The target is a serine/threonine protein kinase from Thermoactinomycetaceae, possibly a single domain of the full protein. Its sequence is: MNSDAIESQLRQIDFHSNPRTELVTVKWIPPVFRVIGLGTDAVVVQHPDLPDRVFKVFASDRLHKKQAEATVYKRLGNSPYFARLLGEGENYLMISYEQGPTLYECLEQGIVIPEQVIQDVEAARAYARARGLNPRDIHLKNVLLQDGRAKVIDVSEYMKPGDDGRWDYLVEGYRSYYDLIKGKKIPAWLMELVKKNYYMHGPGEISVAEFARRFLQLIGLSKRD

The starting design is a 63-residue minibinder: MKYYVRYNNDDKSLIEITKKDFLEHVKTFGGKRKKDKNKTYYERKISSYGSSKSFPIRYIIKK

A model of the two together, with the target as the first chain:
């Protein structure tokens, strides 16, 4: 492994942040990298010589967020529930590459999400709290299924105070409705509709029965018409 | 033939790359091959962090 060459290639990544919550705009990423993801503050890339890790490269006006996330990882330490910080540079974090479908992808592809995943995320939340963190922003795209277990990714918000209730709402939906859709492929547009309904009503504000009725009608639209 | 990458969901942001870089990337990382009218492309879904938007990155061959 030539770390100087990888560092030089990372410096060639050319992108900028945008106002508010817009995704970064990429102008150039060396083709040697695989793009794993784009965020509002950073790009995430993988080098083929280092398949066990990724590089989260932060925009120059977002380095304070890089430092905050590094602090979160240092408090989490070596855990079974989260990715690990393997190193850092001036504008990047090197993080273990966690494989497996997101829970969102599980629903989209009809992959069964076992109850153990719910238990694992609850354990992960307790683990983070015990280390002085506030686990938040935990949703279907930030939890992976790995060999029947959960892995929580993207800990960027754990320094922020409070609880956003997102995971608790999803657990309620899981316990109330999942058996009805287990194993079925749920198209992305329907997933976005469900997510929109969550934002409109907020955690604990709507009847679980009313939400369930509307959701079941949406997933069974062809059966009613 | 010309070779491009589209990182953002905007066809105005196509970035031309060399044939060598294109082929090495696709050989190394793969992707779902698709064909449209006058182009062949490989695409790979990516994660969106801090945004609800999600779109694939495309590596495009134009004749």
């Amino acid at each position: 492994m030539n770390s100087d060459a990888i560092e030089s290639q990372l410096r060639q990544i050319d992108f900028h942040s945008n106002p508010r919550t817009e995704l970064v705009t990429v102008k150039w990423i060396p083709p040697v990298f695989r793009v794993i993801g784009l965020g509002t503050d950073a790009v995430v890339v993988q080098h083929p010589d280092l398949p066990d890790r990724v590089f989260k490269v932060f925009a120059s006006d977002r380095l304070h967020k890089k430092q905050a996330e590094a602090t979160v990882y240092k408090r989490l330490g070596n855990s079974p529930y989260f990715a690990r910080l393997l190193g850092e540079g001036e504008n990047y974090l090197m993080i273990s590459y966690e494989q497996g479908p997101t829970l969102y992808e599980c629903l989209e592809q009809g992959i069964v999400i076992p109850e153990q995943v719910i238990q694992d995320v609850e354990a992960a939340r307790a683990y983070a709290r015990a280390r002085g963190l506030n686990p938040r922003d935990i949703h279907l795209k930030n939890v992976l299924l790995q060999d029947g277990r959960a892995k929580v990714i993207d800990v960027s918000e754990y320094m922020k105070p409070g609880d956003d209730g997102r995971w608790d709402y999803l657990v309620e939906g899981y316990r109330s409705y999942y058996d009805l859709i287990k194993g079925k492929k749920i198209p992305a547009w329907l997933m976005e509709l469900v997510k929109k309904n969550y934002y409109m009503h907020g955690p604990g504000e709507i009847s679980v029965a009313e939400f369930a009725r509307r959701f079941l009608q949406l997933i069974g639209l062809s059966k009613r018409d | 033939m010309k070779y491009y990458v589209r990182y953002n969901n905007d066809d105005k942001s196509l970035i031309e790359i060399t044939k060598k870089d294109f082929l090495e990337h696709v050989k190394t990382f793969g992707g779902k091959r698709k064909k449209d009218k006058n182009k062949t492309y490989y695409e790979r879904k990516i994660s969106s962090y801090g945004s609800s938007k999600s779109f694939p990155i495309r590596y495009i061959i134009k004749k």

The site centres on the strands and loops from target L23 to T40, a largely hydrophobic stretch that also includes the charged K27 and R34. All structures and binding effects here are computed with a model, not measured. Each variant is compared with the reference, the best design so far, which at first is the starting design.

## Variant 1

Problem: What does I15E/D21Y do, with one edit in a binder loop and one in its first helix?

Solution: It is predicted to impair binding greatly. In the reference, binder I15 rests against target K27 and W28, and binder D21 against target P31. The variant has no reliable pose. A charge at 15 or a bulky ring at 21 could be responsible, and neither is kept.

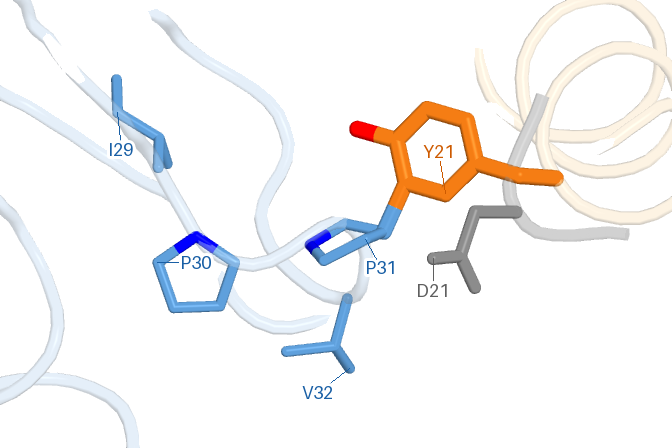
D21Y is shown near target I29, P31 and V32, with the old side chain gray, the new one orange and target residues blue. Each close-up shows one of several predicted models, with close polar atoms joined by dashes; only those that persist from model to model count as bonds in the text.

## Variant 2

Problem: How does K45R/I46T/Y49H, in and between the binder's third and fourth strands, affect binding?

Solution: Binding is predicted to be impaired. Binder K45 originally forms a salt bridge with target E108, while binder I46 and Y49 cover target V35 to L38 and V44. Smaller, more polar side chains plausibly suit that hydrophobic surface less well, but the model cannot place the variant confidently. The reference stays.

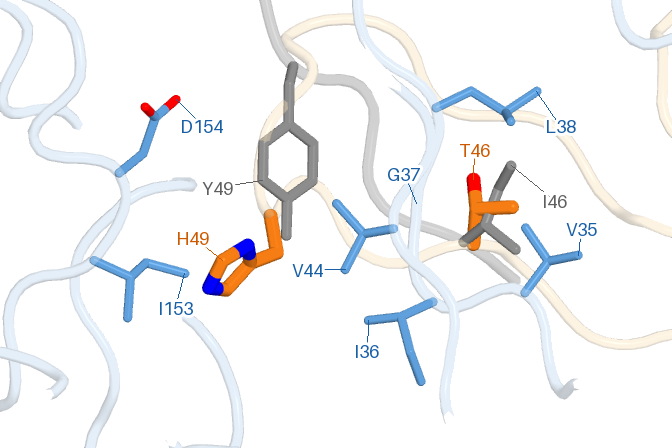
Y49H and I46T are laid onto the reference pose near target V35, I36, L38 and V44.

## Variant 3

Problem: What follows from the helix and loop edits H25W/S51K?

Solution: The pair is predicted to impair binding and is dropped. Binder H25 had a hydrogen bond to the backbone of target P31, and binder S51 touched target L23. Both replacements are larger and may fit poorly, though the uncertain pose leaves the cause open.

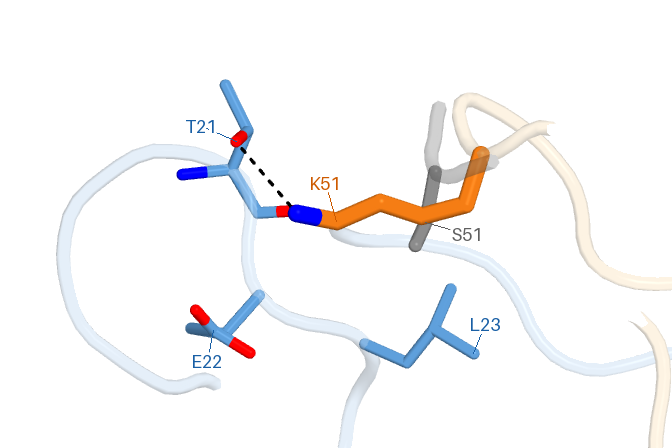
S51K is shown beside target T21, E22 and L23.

## Variant 4

Problem: What is the effect of H25M alone?

Solution: Predicted binding is essentially unchanged, so the reference stays. Methionine packs against target P31 but cannot make histidine's hydrogen bond. The pose shifts: binder R44 gains a hydrogen bond to the backbone of target V35, while binder Y7 loses one to target I29. Such gains and losses may roughly cancel.

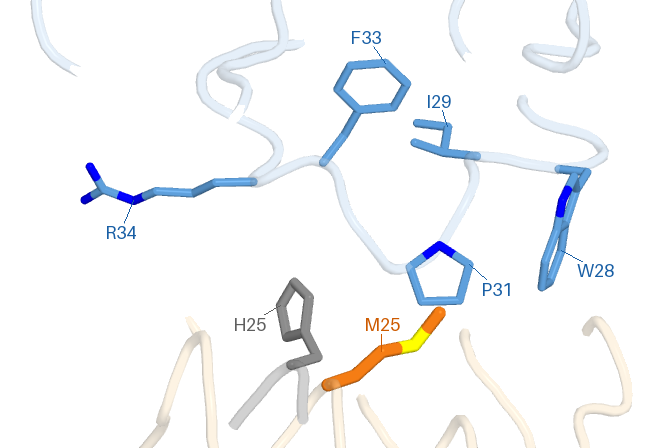
H25M is shown with target W28, I29, P31 and F33.

## Variant 5

Problem: How does I15F/F29Y fare, adding a ring in a loop and a hydroxyl in the first helix?

Solution: The edits are predicted to impair binding and are discarded. Binder F29 had nestled among target V32, F33, R34 and P48, and binder I15 against target K27 and W28. Extra bulk could disturb either patch, but there is no dependable pose to show which.

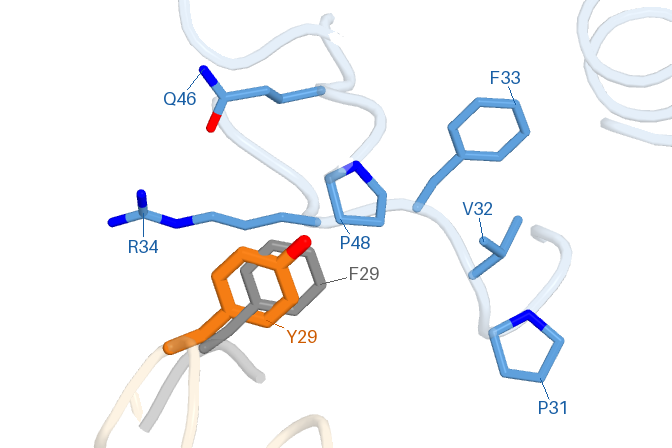
F29Y is shown among target V32, F33, R34 and P48.

## Variant 6

Problem: What happens with F29E/S47F/S48F, which changes the first helix and fourth strand?

Solution: Impaired binding is predicted, and the reference stands. Binder E29 retains only the contact with target R34. Binder S47 had paired its backbone with target I36 and L38, whereas F47 lies against target Y104, E105 and K141. Binder F48 adds target L23's neighbour on the surface, L38, to its contacts, but binder Y49 loses its backbone bond to target T40. The new packing apparently fails to offset the lost strand pairing and helix contacts.

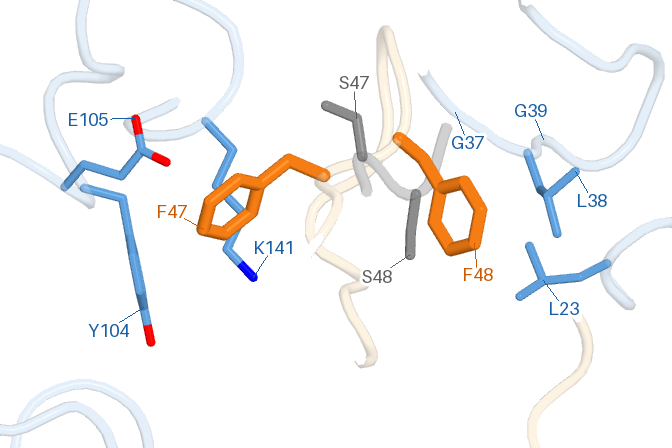
S47F and S48F are shown with target L23, L38, Y104, E105 and K141.

## Variant 7

Problem: What does the single loop edit I15Y do?

Solution: It is predicted to impair binding, and I15 stays. The isoleucine's fit against target K27 and W28 gives way to an uncertain pose. Since the variants with glutamate and phenylalanine here also lost ground, this spot probably prefers a compact aliphatic side chain.

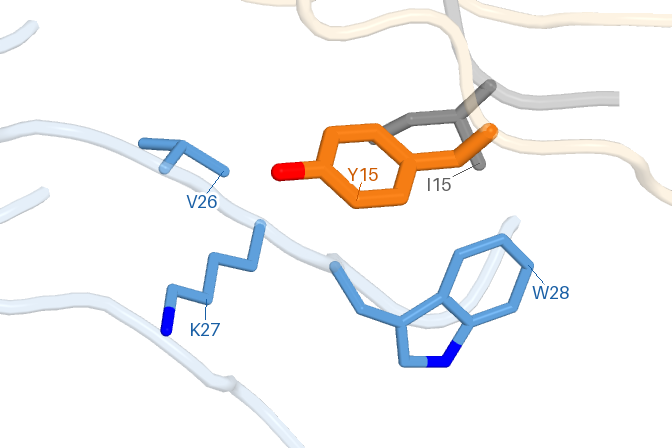
I15Y is shown beside target V26, K27 and W28.

## Variant 8

Problem: What comes of removing a hydroxyl from the fourth strand with Y49F?

Solution: The edit is predicted to improve binding, and this variant becomes the reference. Binder F49 keeps the packing on target G37, L38 and V44 and the backbone bonds to target L38 and T40, and adds contact with target G39. A wholly nonpolar ring may settle more easily over these glycines and hydrophobic side chains.

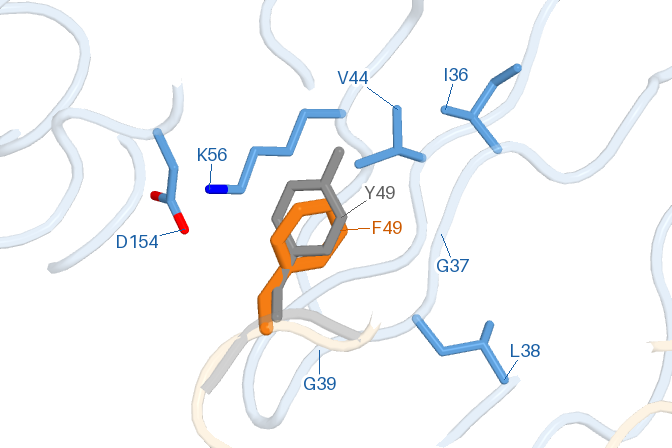
Y49F is shown with target G37, L38, G39 and V44.

## Variant 9

Problem: How does E24Q/F29N/F55Y, with two helix edits and one loop edit, compare?

Solution: Binding is predicted to improve, and all three edits carry forward. Binder Q24 reaches target P31, where E24 had no lasting contact. Binder N29 gives up packing on target F33 and P48 but hydrogen-bonds to the backbone of target F33 and V35, a role that suits a small amide. Binder Y55 keeps target L23 and loses L38. Nearby, binder H25 trades its hydrogen bond to target P31 for packing. The new bonds may help, but no edit can be credited alone.

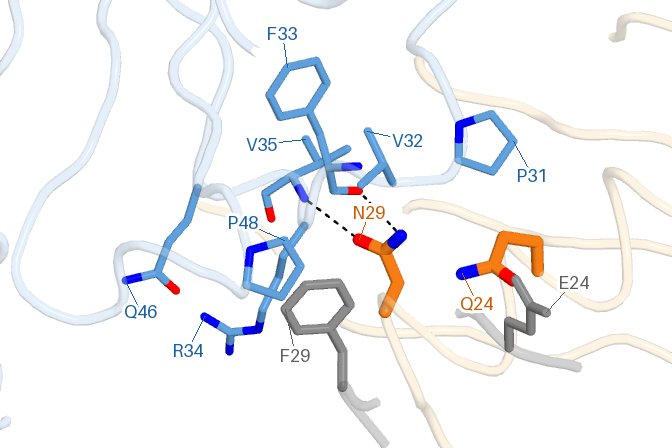
F29N and E24Q are shown with target P31, F33, R34 and V35.

## Variant 10

Problem: What is the result of D21G/R44A/F49Y, spanning the first helix and two strands?

Solution: The combination is predicted to impair binding severely and is not kept. Binder D21 lay against target W28 and P31, but glycine only grazes P31. Binder R44, despite their like charges, packed against target R34 and hydrogen-bonded to the backbone of target V35; alanine does neither. Binder Y49 leaves the phenylalanine's patch for target I36 and I153. All three losses could contribute.

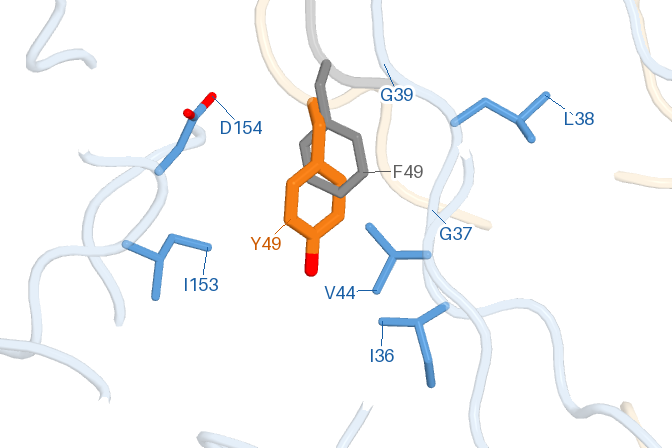
F49Y is shown with target I36, G37, L38, V44 and I153.

## Variant 11

Problem: What does N29H/R44L do in the first helix and third strand?

Solution: It is predicted to impair binding sharply, leaving the reference in place. Binder H29 keeps the hydrogen bond to target F33 but only packs against target V35. Binder L44 removes the like-charge pairing with target R34, yet makes no lasting contact. Losing both hydrogen bonds to the backbone of target V35 is a plausible cause.

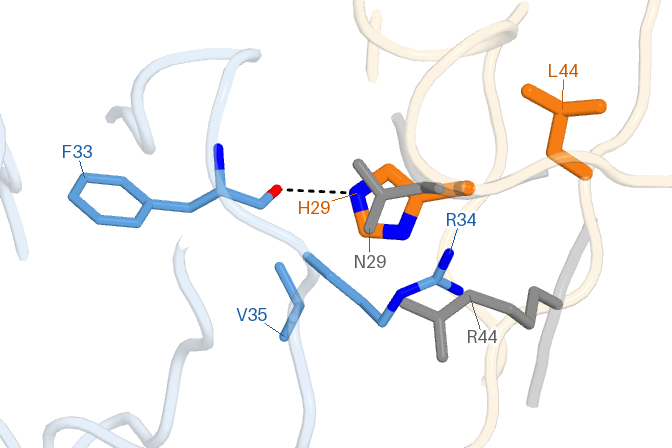
N29H and R44L are shown with target F33, R34 and V35.

## Variant 12

Problem: How does the helix and strand pair H25Y/S47T affect binding?

Solution: Improved binding is predicted, making this the new reference. Binder Y25 packs against target W28 and P31 as histidine did, and adds a hydrogen bond to the backbone of target I29. Binder T47 preserves the pairing with target I36 and L38, and threonine generally favors strands. Either edit may help, despite lost packing by binder T28 and S48.

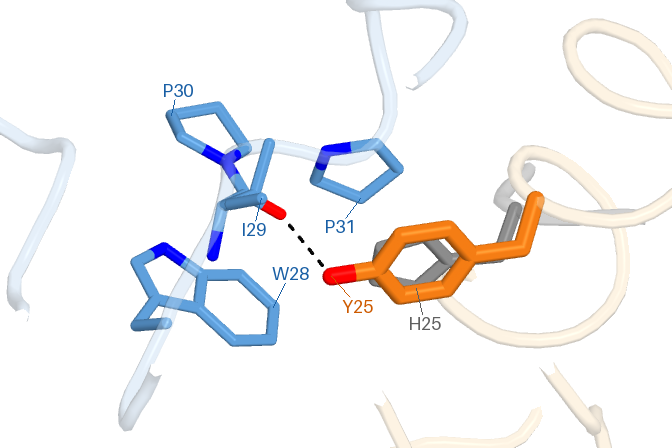
H25Y is shown with target W28, I29, P30 and P31.

## Variant 13

Problem: What follows from R44V/Y55F, in the third strand and a loop?

Solution: These edits are predicted to impair binding and are dropped. Binder F55 touches target L23 just as tyrosine did. Binder V44, however, loses arginine's contacts with target R34 and V35, as alanine and leucine did. That loss is the likelier explanation, although position 44 is never changed alone.

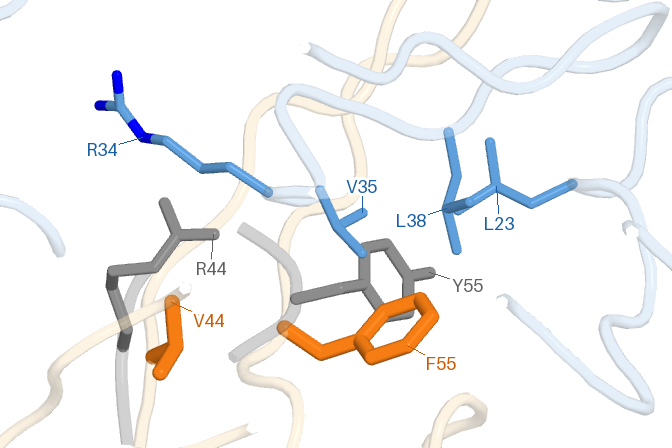
R44V and Y55F are shown with target L23, R34, V35 and L38.

## Variant 14

Problem: How does D21G/Y25F/F49Y fare, with two helix edits and one strand edit?

Solution: Binding is predicted to be strongly impaired, so the reference holds. Binder G21 again loses target W28 and scarcely reaches P31. Binder F25 packs against target W28, P30 and P31 but lacks the hydrogen bond to target I29. Binder Y49 retains the phenylalanine's contacts this time, so they do not explain the drop. The helix edits may matter more, especially as glycine tends to destabilize helices.

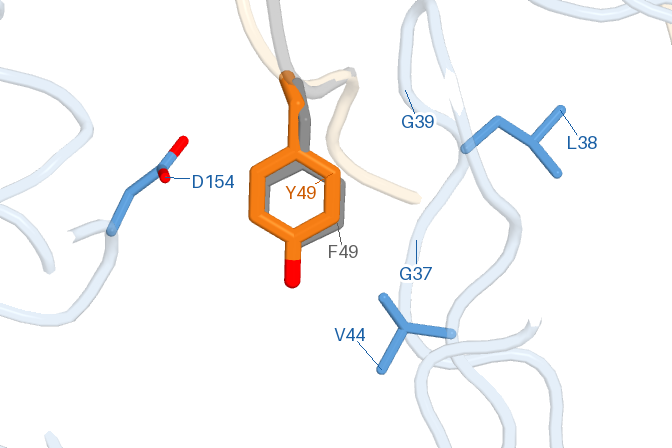
F49Y is shown with target G37, L38, G39 and V44.

## Variant 15

Problem: What is the effect of I46A, in the loop before the fourth strand?

Solution: This single edit is predicted to impair binding greatly and is not kept. Binder I46 covers target V35, G37 and L38, whereas alanine only brushes target I36 and G37. Binder R44 also loses its packing on target R34. Together with the threonine variant, this suggests that the patch needs a substantial hydrophobic side chain.

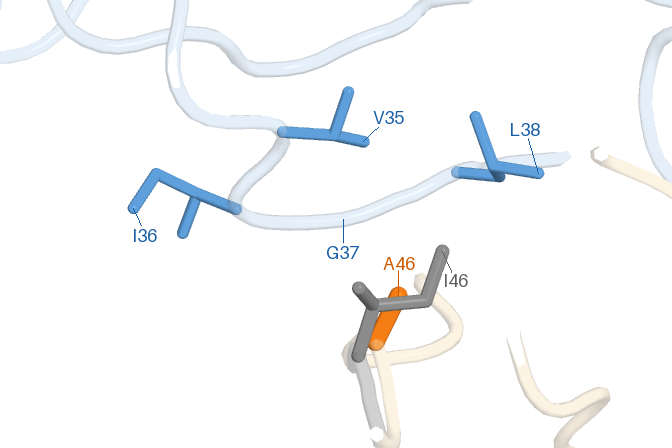
I46A is shown with target V35, I36, G37 and L38.

## The final design

The best design is variant 12, carrying E24Q/H25Y/F29N/S47T/Y49F/F55Y. It has a confidently modelled interface and is predicted to bind far better than the start. Its sequence is: MKYYVRYNNDDKSLIEITKKDFLQYVKTNGGKRKKDKNKTYYERKITSFGSSKSYPIRYIIKK

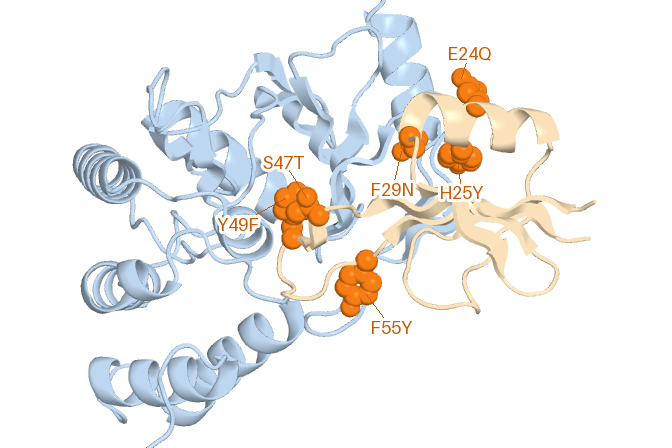
The whole final complex is shown with the target pale blue, the binder pale orange and side chains that differ from the start as orange spheres.

## What this target wants

The predictions favor hydrophobic cover over target V35 to G39 and V44, supplied by binder I46 and F49, with binder T47 pairing its backbone to target I36 and L38. They also favor a compact aliphatic residue, binder I15, against target K27. Single edits support I15, I46 and F49 directly.

Evidence from combined edits favors side chains that hydrogen-bond to the target's exposed backbone: binder Y25 to target I29, binder N29 to target F33 and V35, and binder R44 to target V35. Binder D21, Q24 and Y25 together cover target W28 and P31.

The predictions argue against an aromatic ring at binder position 15, a small residue at 46 and a hydroxyl on the ring at 49. Less directly, they disfavor glycine at 21, a bulky residue at 47, and replacing binder R44 with a nonpolar residue, even though it sits beside a like charge.